This site poses a problem of mixed chemistry. On an ACB domain-containing protein from Puccinia, possibly represented here by just one domain, helices and loops expose aromatic and aliphatic side chains among lysines, glutamines and aspartates. A binder must cover the nonpolar surface while accommodating the polar groups beside it.

Target sequence: MSGIDKKFEKATEIVKTLPSDGEDKPSQDEQLEFYALFKQATVGDVNSARPGMMDFTGKYKWDAWEKKKGMASEEAKTKYVQLLKTKLEKSSDQEQAKKLLEQLESA

Starting nanobody sequence: EVQLVESGGGLVQPGGSLTLSCAASGSISSFVLVAWYRQAPGKKRELVADIRNDGKTDYMDSVKGRFTISRDNAKNSVYLQMNSLRAEDTAVYYCAALRIRRNRDFYVHWGQGTLVTVSS

All structures and binding outcomes described here come from computational prediction, not measurement. Residues are numbered sequentially along each chain, without an antibody numbering scheme. Each design is made from, and compared with, the best one so far, called the template.

## Design 1: F106M

In the binder's CDR3 loop, Phe106 lies against target Leu32, Tyr35, Thr57 and Lys61. F106M is predicted to be deleterious and is not kept. No reliable bound arrangement emerges, but a flexible thioether plausibly fills this space less well than a flat ring.

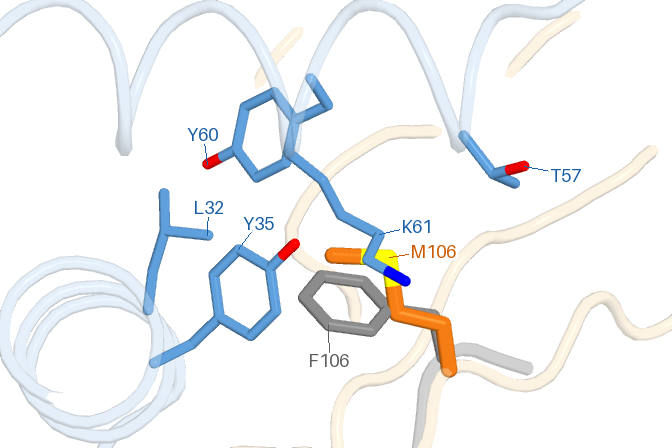
F106M near target Leu32, Tyr35, Thr57 and Lys61, with the old side chain gray, the new one orange and target residues blue. Only one of the repeated predictions is pictured each time, with dashes for its possible hydrogen bonds; only those that persist from model to model count as bonds in the text.

## Design 2: N53S+R99S

Binder Asn53, in CDR2, grazes target Gln28 and Asp29, while CDR3 Arg99 sits near the like charge of target Lys25. The pair is predicted to be neutral, so the template stands. Ser53 hydrogen-bonds to Asp29 and Ser99 brushes Gln28; the new bond may merely replace one to water.

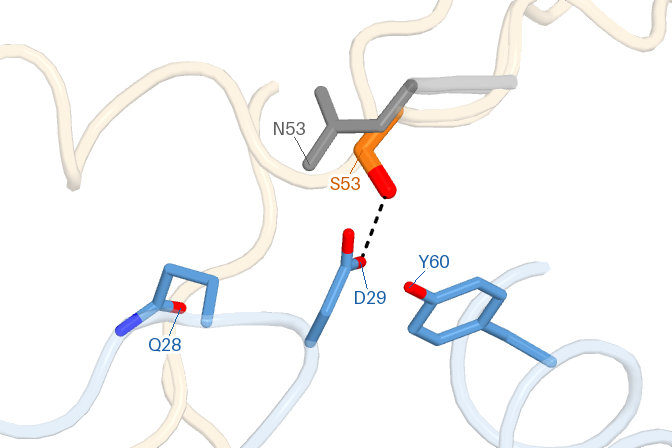
N53S beside target Gln28, Asp29 and Tyr60.

## Design 3: V108E

Val108 of CDR3 rests on target Phe56. V108E is predicted to boost binding and enters the template. Glu108 contacts both Phe56 and target Thr57, hydrogen-bonding to the latter's side chain and backbone. Elsewhere, binder Tyr37 gains a hydrogen bond to the backbone of target Met53, while binder Arg52 loses its salt bridge to target Asp63. The longer side chain probably reaches this patch better.

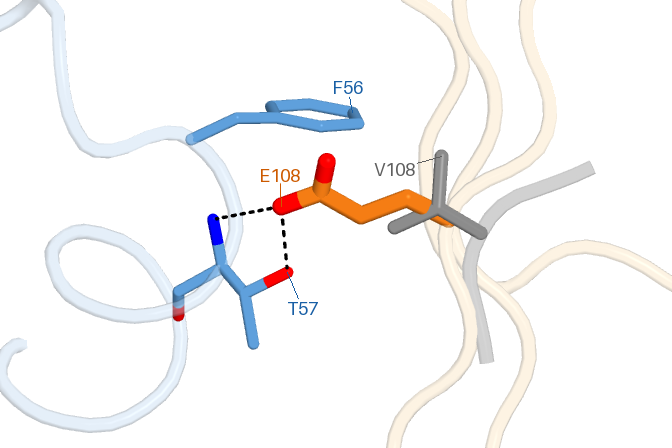
V108E with target Phe56 and Thr57.

## Design 4: N103G

CDR3 Asn103 touches target Val15, Gln31 and Phe34, and its backbone hydrogen-bonds to Gln31. N103G is predicted to be strongly beneficial and is carried forward. Gly103 keeps that bond and adds a backbone-to-backbone bond with target Tyr35. Lacking a side chain, glycine likely lets the loop bend closer to the helix.

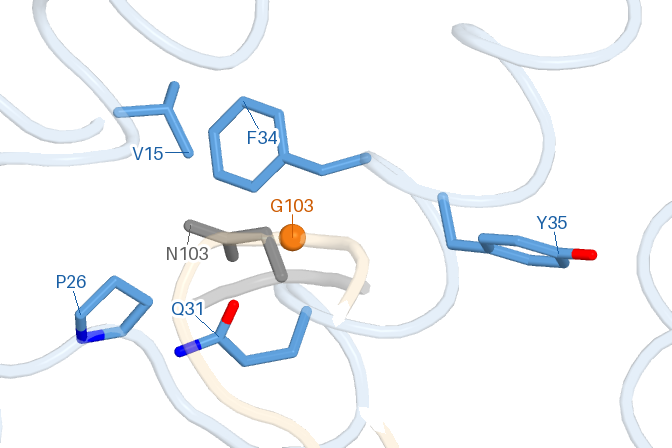
N103G among target Val15, Gln31, Phe34 and Tyr35.

## Design 5: S30D

Ser30, in CDR1, makes only glancing contact with target Gln28. The prediction for S30D is neutral, leaving the template unchanged. Asp30 forms a salt bridge with target Lys25, but water may screen such a peripheral ion pair.

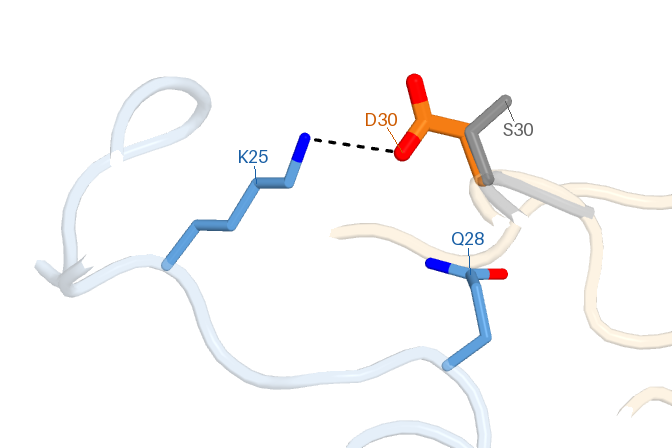
S30D near target Lys25 and Gln28.

## Design 6: L98I+I100V

In CDR3, Leu98 contacts target Phe56, Thr57 and Tyr60, while Ile100 contacts target Gln31 and Leu32 and bonds through its backbone to target Gln28. Together the mutations are predicted to diminish binding and are dropped. Ile98 keeps the same partners, but Val100 no longer reaches Leu32. Either that gap or the altered branching at 98 could be responsible.

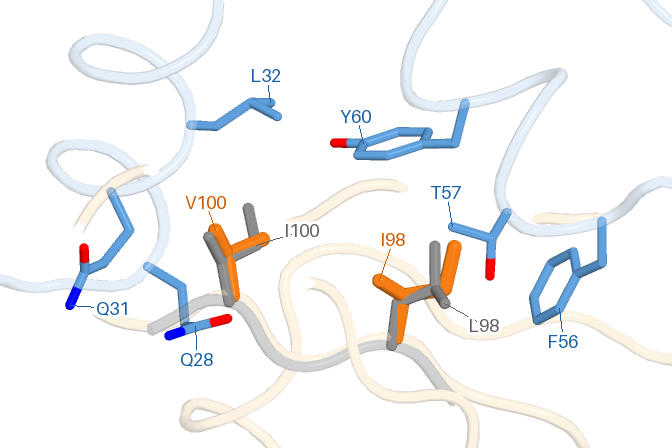
L98I+I100V with target Gln28, Gln31, Leu32, Phe56, Thr57 and Tyr60.

## Design 7: R102G+E108H

CDR3 Arg102 leans on target Lys16 and bonds through its backbone to target Gln31; binder Glu108 engages target Phe56 and Thr57. This combination is predicted to be strongly deleterious and is set aside. His108 retains both partners and a hydrogen bond, whereas Gly102 hardly meets the target. That suggests the lost arginine matters, though neither mutation is tested alone.

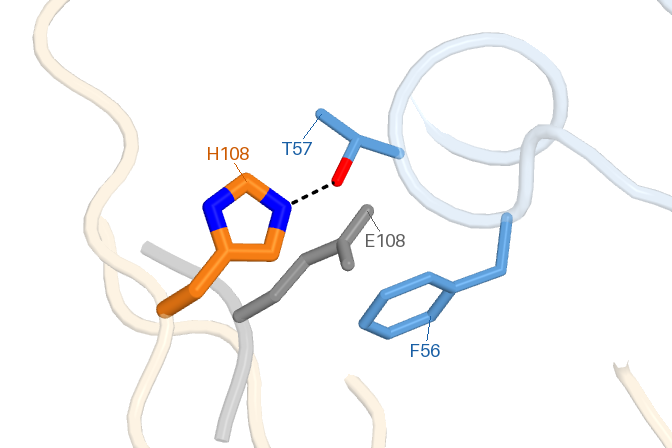
E108H beside target Phe56 and Thr57.

## Design 8: V32D+F106W

CDR1 Val32 touches target Gln28, Leu32 and Tyr60, and binder Phe106 sits among target Leu32, Tyr35, Thr57 and Lys61. Binding is predicted to diminish sharply, so the template stays. The binder cannot be placed with confidence. A carboxylate against nonpolar surface, an oversized indole, or both may be at fault.

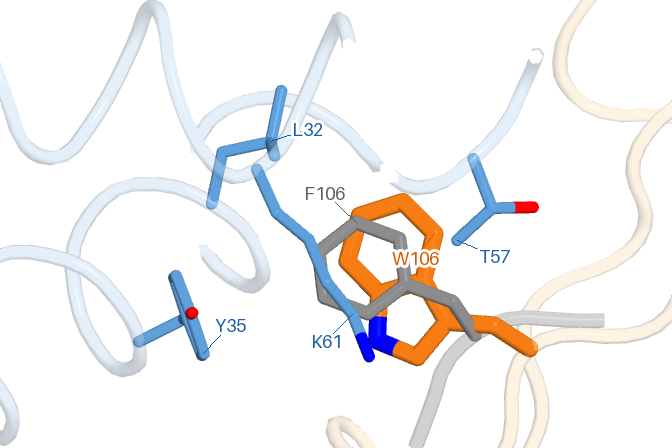
F106W among target Leu32, Tyr35, Thr57 and Lys61.

## Design 9: R104P

Arg104 of CDR3 lies against target Lys16 despite their shared positive charge. R104P is predicted to be highly deleterious and is discarded. Pro104 touches target Tyr35, and neighboring binder Gly103 loses its backbone bond to target Gln31. Proline's constrained ring may distort the loop.

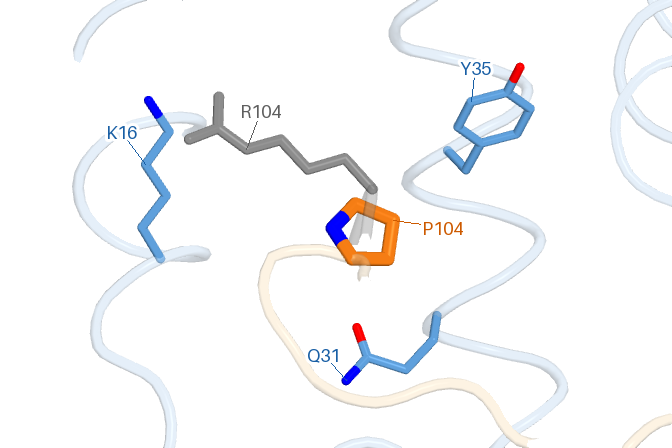
R104P near target Lys16, Gln31 and Tyr35.

## Design 10: D50Y+R104W

In this template, CDR2 Asp50 only skims target Lys59, and binder Arg104 adjoins target Lys16. The pair is predicted to diminish binding greatly and is not adopted. Tyr50 finds no consistent partner, while Trp104 still contacts Lys16. Removing the like-charge pairing is evidently not enough, but the two mutations' effects cannot be separated.

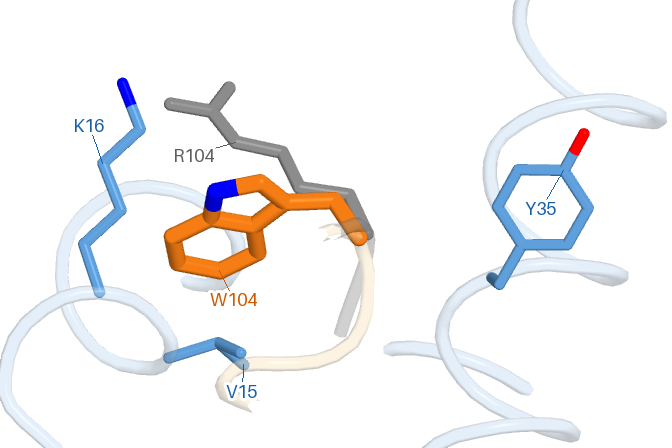
R104W with target Val15, Lys16 and Tyr35.

## Design 11: L98N+I100H

Binder Leu98 covers target Phe56, Thr57 and Tyr60, and binder Ile100 covers target Gln31 and Leu32. Replacing both is predicted to be severely deleterious, and the template is retained. No dependable complex is obtained. More polar side chains probably pay to shed water here without recovering the aliphatic packing.

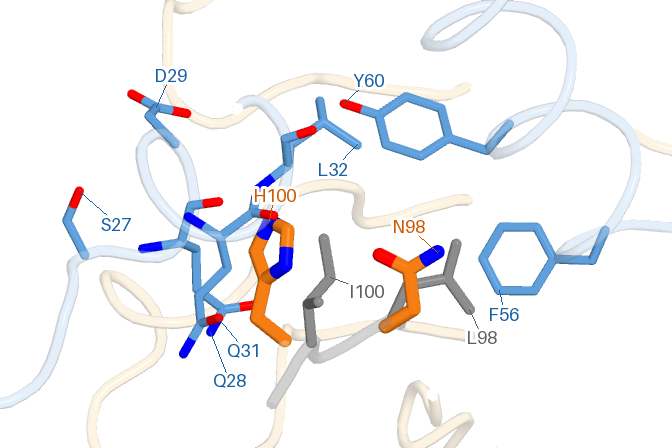
L98N+I100H laid onto the template's pose, near target Gln28, Gln31, Leu32, Phe56 and Tyr60.

## Design 12: V32Y+L33A

In CDR1, Val32 meets target Gln28, Leu32 and Tyr60, while Leu33 meets target Phe56 and Tyr60. This design is predicted to be beneficial and becomes the template. Tyr32 has valine's partners, with a backbone hydrogen bond to Gln28, and Ala33 touches only Tyr60. Binder Asn53 also gains a hydrogen bond to target Asp29. A larger ring beside a smaller neighbor may fit better, though neither can be credited alone.

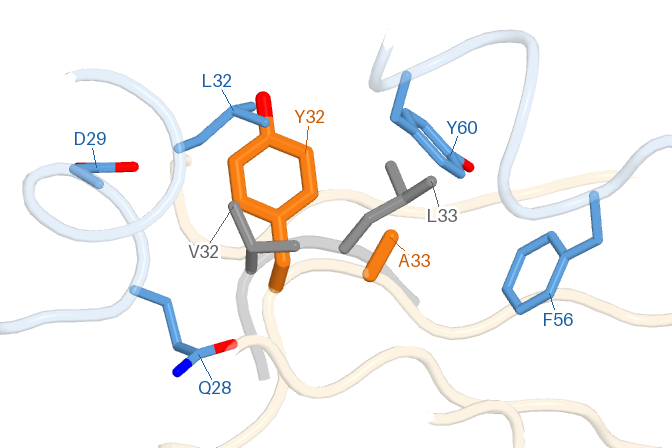
V32Y+L33A with target Gln28, Asp29, Leu32, Phe56 and Tyr60.

## Design 13: F31T+E108L

CDR1 Phe31 brushes target Gln28. Binder Glu108 contacts target Phe56 and hydrogen-bonds to target Thr57, but now lies near the like charge of target Asp55. The mutations are predicted to be neutral together and are not kept. Thr31 remains marginal, and Leu108 touches only Phe56. Nonpolar packing and relief of repulsion may offset the lost hydrogen bonds.

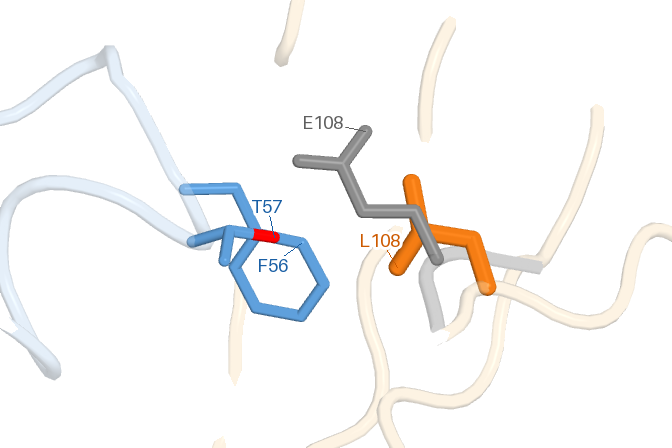
E108L next to target Phe56 and Thr57.

## Design 14: L98F

Binder Leu98 nestles against target Phe56, Thr57 and Tyr60. L98F is predicted to diminish binding steeply, so leucine stays. Phe98 touches the same residues, leaving the result unexplained by contacts; the rigid ring may simply fit poorly.

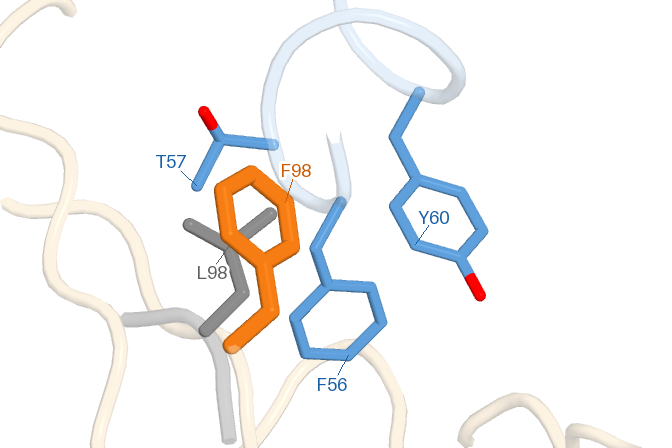
L98F among target Phe56, Thr57 and Tyr60.

## Design 15: R99L

Binder Arg99 now scarcely reaches target Gln28. R99L is predicted to be neutral, and the template is unchanged. Leu99 is equally peripheral, suggesting that this side chain contributes little.

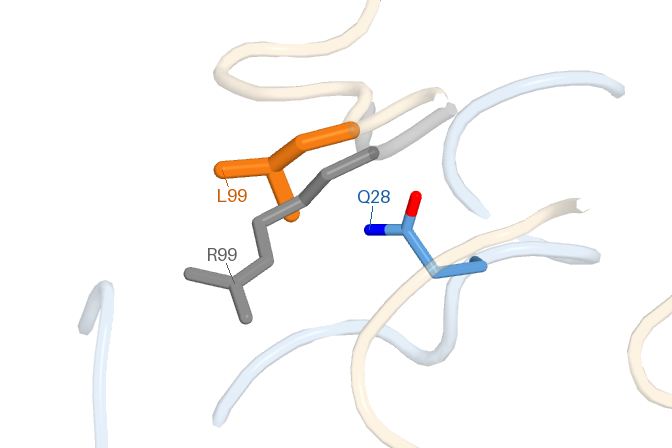
R99L near target Gln28.

## Design 16: D50E

Binder Asp50 now forms a salt bridge with target Lys59 and a hydrogen bond with target Tyr60. Predicted binding is essentially unchanged by D50E, which is not carried forward. Glu50 preserves both interactions, so the site appears to accept either carboxylate.

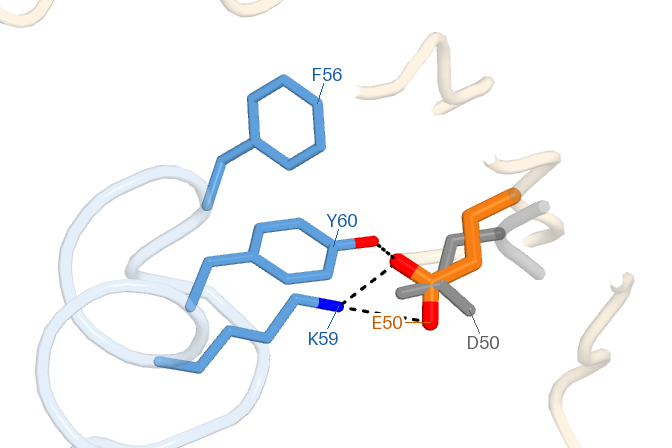
D50E with target Phe56, Lys59 and Tyr60.

## Design 17: E108S

Binder Glu108 spans target Phe56 and Thr57, hydrogen-bonding to the threonine. E108S is predicted to be strongly deleterious and is rejected. The bound arrangement becomes uncertain. Since leucine appears tolerated here, serine probably lacks the reach and bulk to cover this patch.

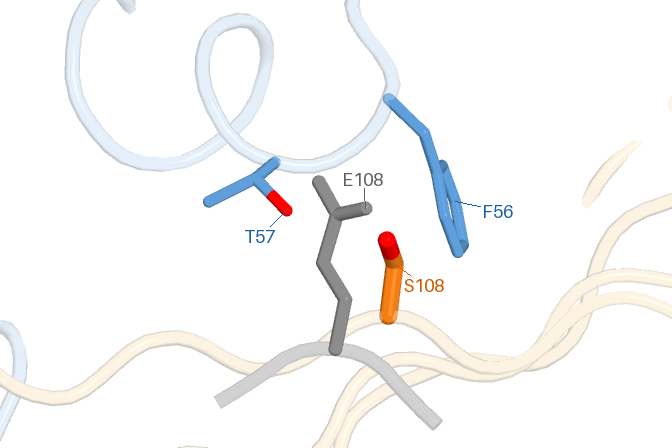
E108S beside target Phe56 and Thr57.

## Design 18: R104F

Binder Arg104 remains near the positive charge of target Lys16. R104F is predicted to diminish binding greatly, so arginine stays. Phe104 contacts target Phe34, Tyr35 and Phe38, but binder Arg102 loses its packing with Lys16 and its backbone bond to target Gln31. The aromatic contacts may come at the price of displacing the loop.

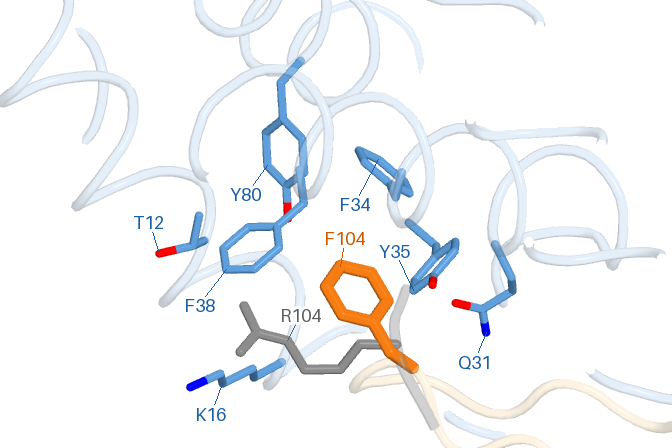
R104F among target Lys16, Gln31, Phe34, Tyr35 and Phe38.

## What the site asks of a binder

The best design overall carries V32Y+L33A+N103G+V108E. It is predicted to bind far better than the starting nanobody, with a confidently modelled interface.

Final sequence: EVQLVESGGGLVQPGGSLTLSCAASGSISSFYAVAWYRQAPGKKRELVADIRNDGKTDYMDSVKGRFTISRDNAKNSVYLQMNSLRAEDTAVYYCAALRIRRGRDFYEHWGQGTLVTVSS

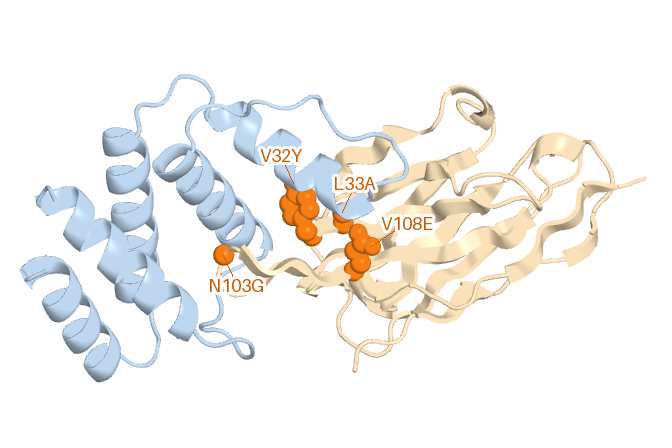
The final complex, with the target pale blue, the binder pale orange and side chains that differ from the start as orange spheres.

The predictions favor closely fitted nonpolar cover for target Leu32, Tyr35, Phe56, Thr57 and Tyr60. The binder supplies it with aliphatic Leu98 and Ile100, aromatic Phe106, and Tyr32 paired with a small Ala33. Binder position 108 appears to need a side chain long enough to cover Phe56, with glutamate also bonding to Thr57.

Along target Lys16, Gln31 and Tyr35, they favor binder Gly103 flanked by Arg102 and Arg104, a stretch held largely by backbone hydrogen bonds. Either acidic residue at binder position 50 complements target Lys59, whereas the changes tried at binder positions 30, 31, 53 and 99 show no predicted benefit.

They disfavor methionine at binder position 106, phenylalanine at 98, serine at 108, and proline or phenylalanine at 104. Paired mutations also caution, less conclusively, against charge at 32 and polar groups at 98 and 100. On this surface, a new contact seems worthwhile only if the surrounding loop still fits.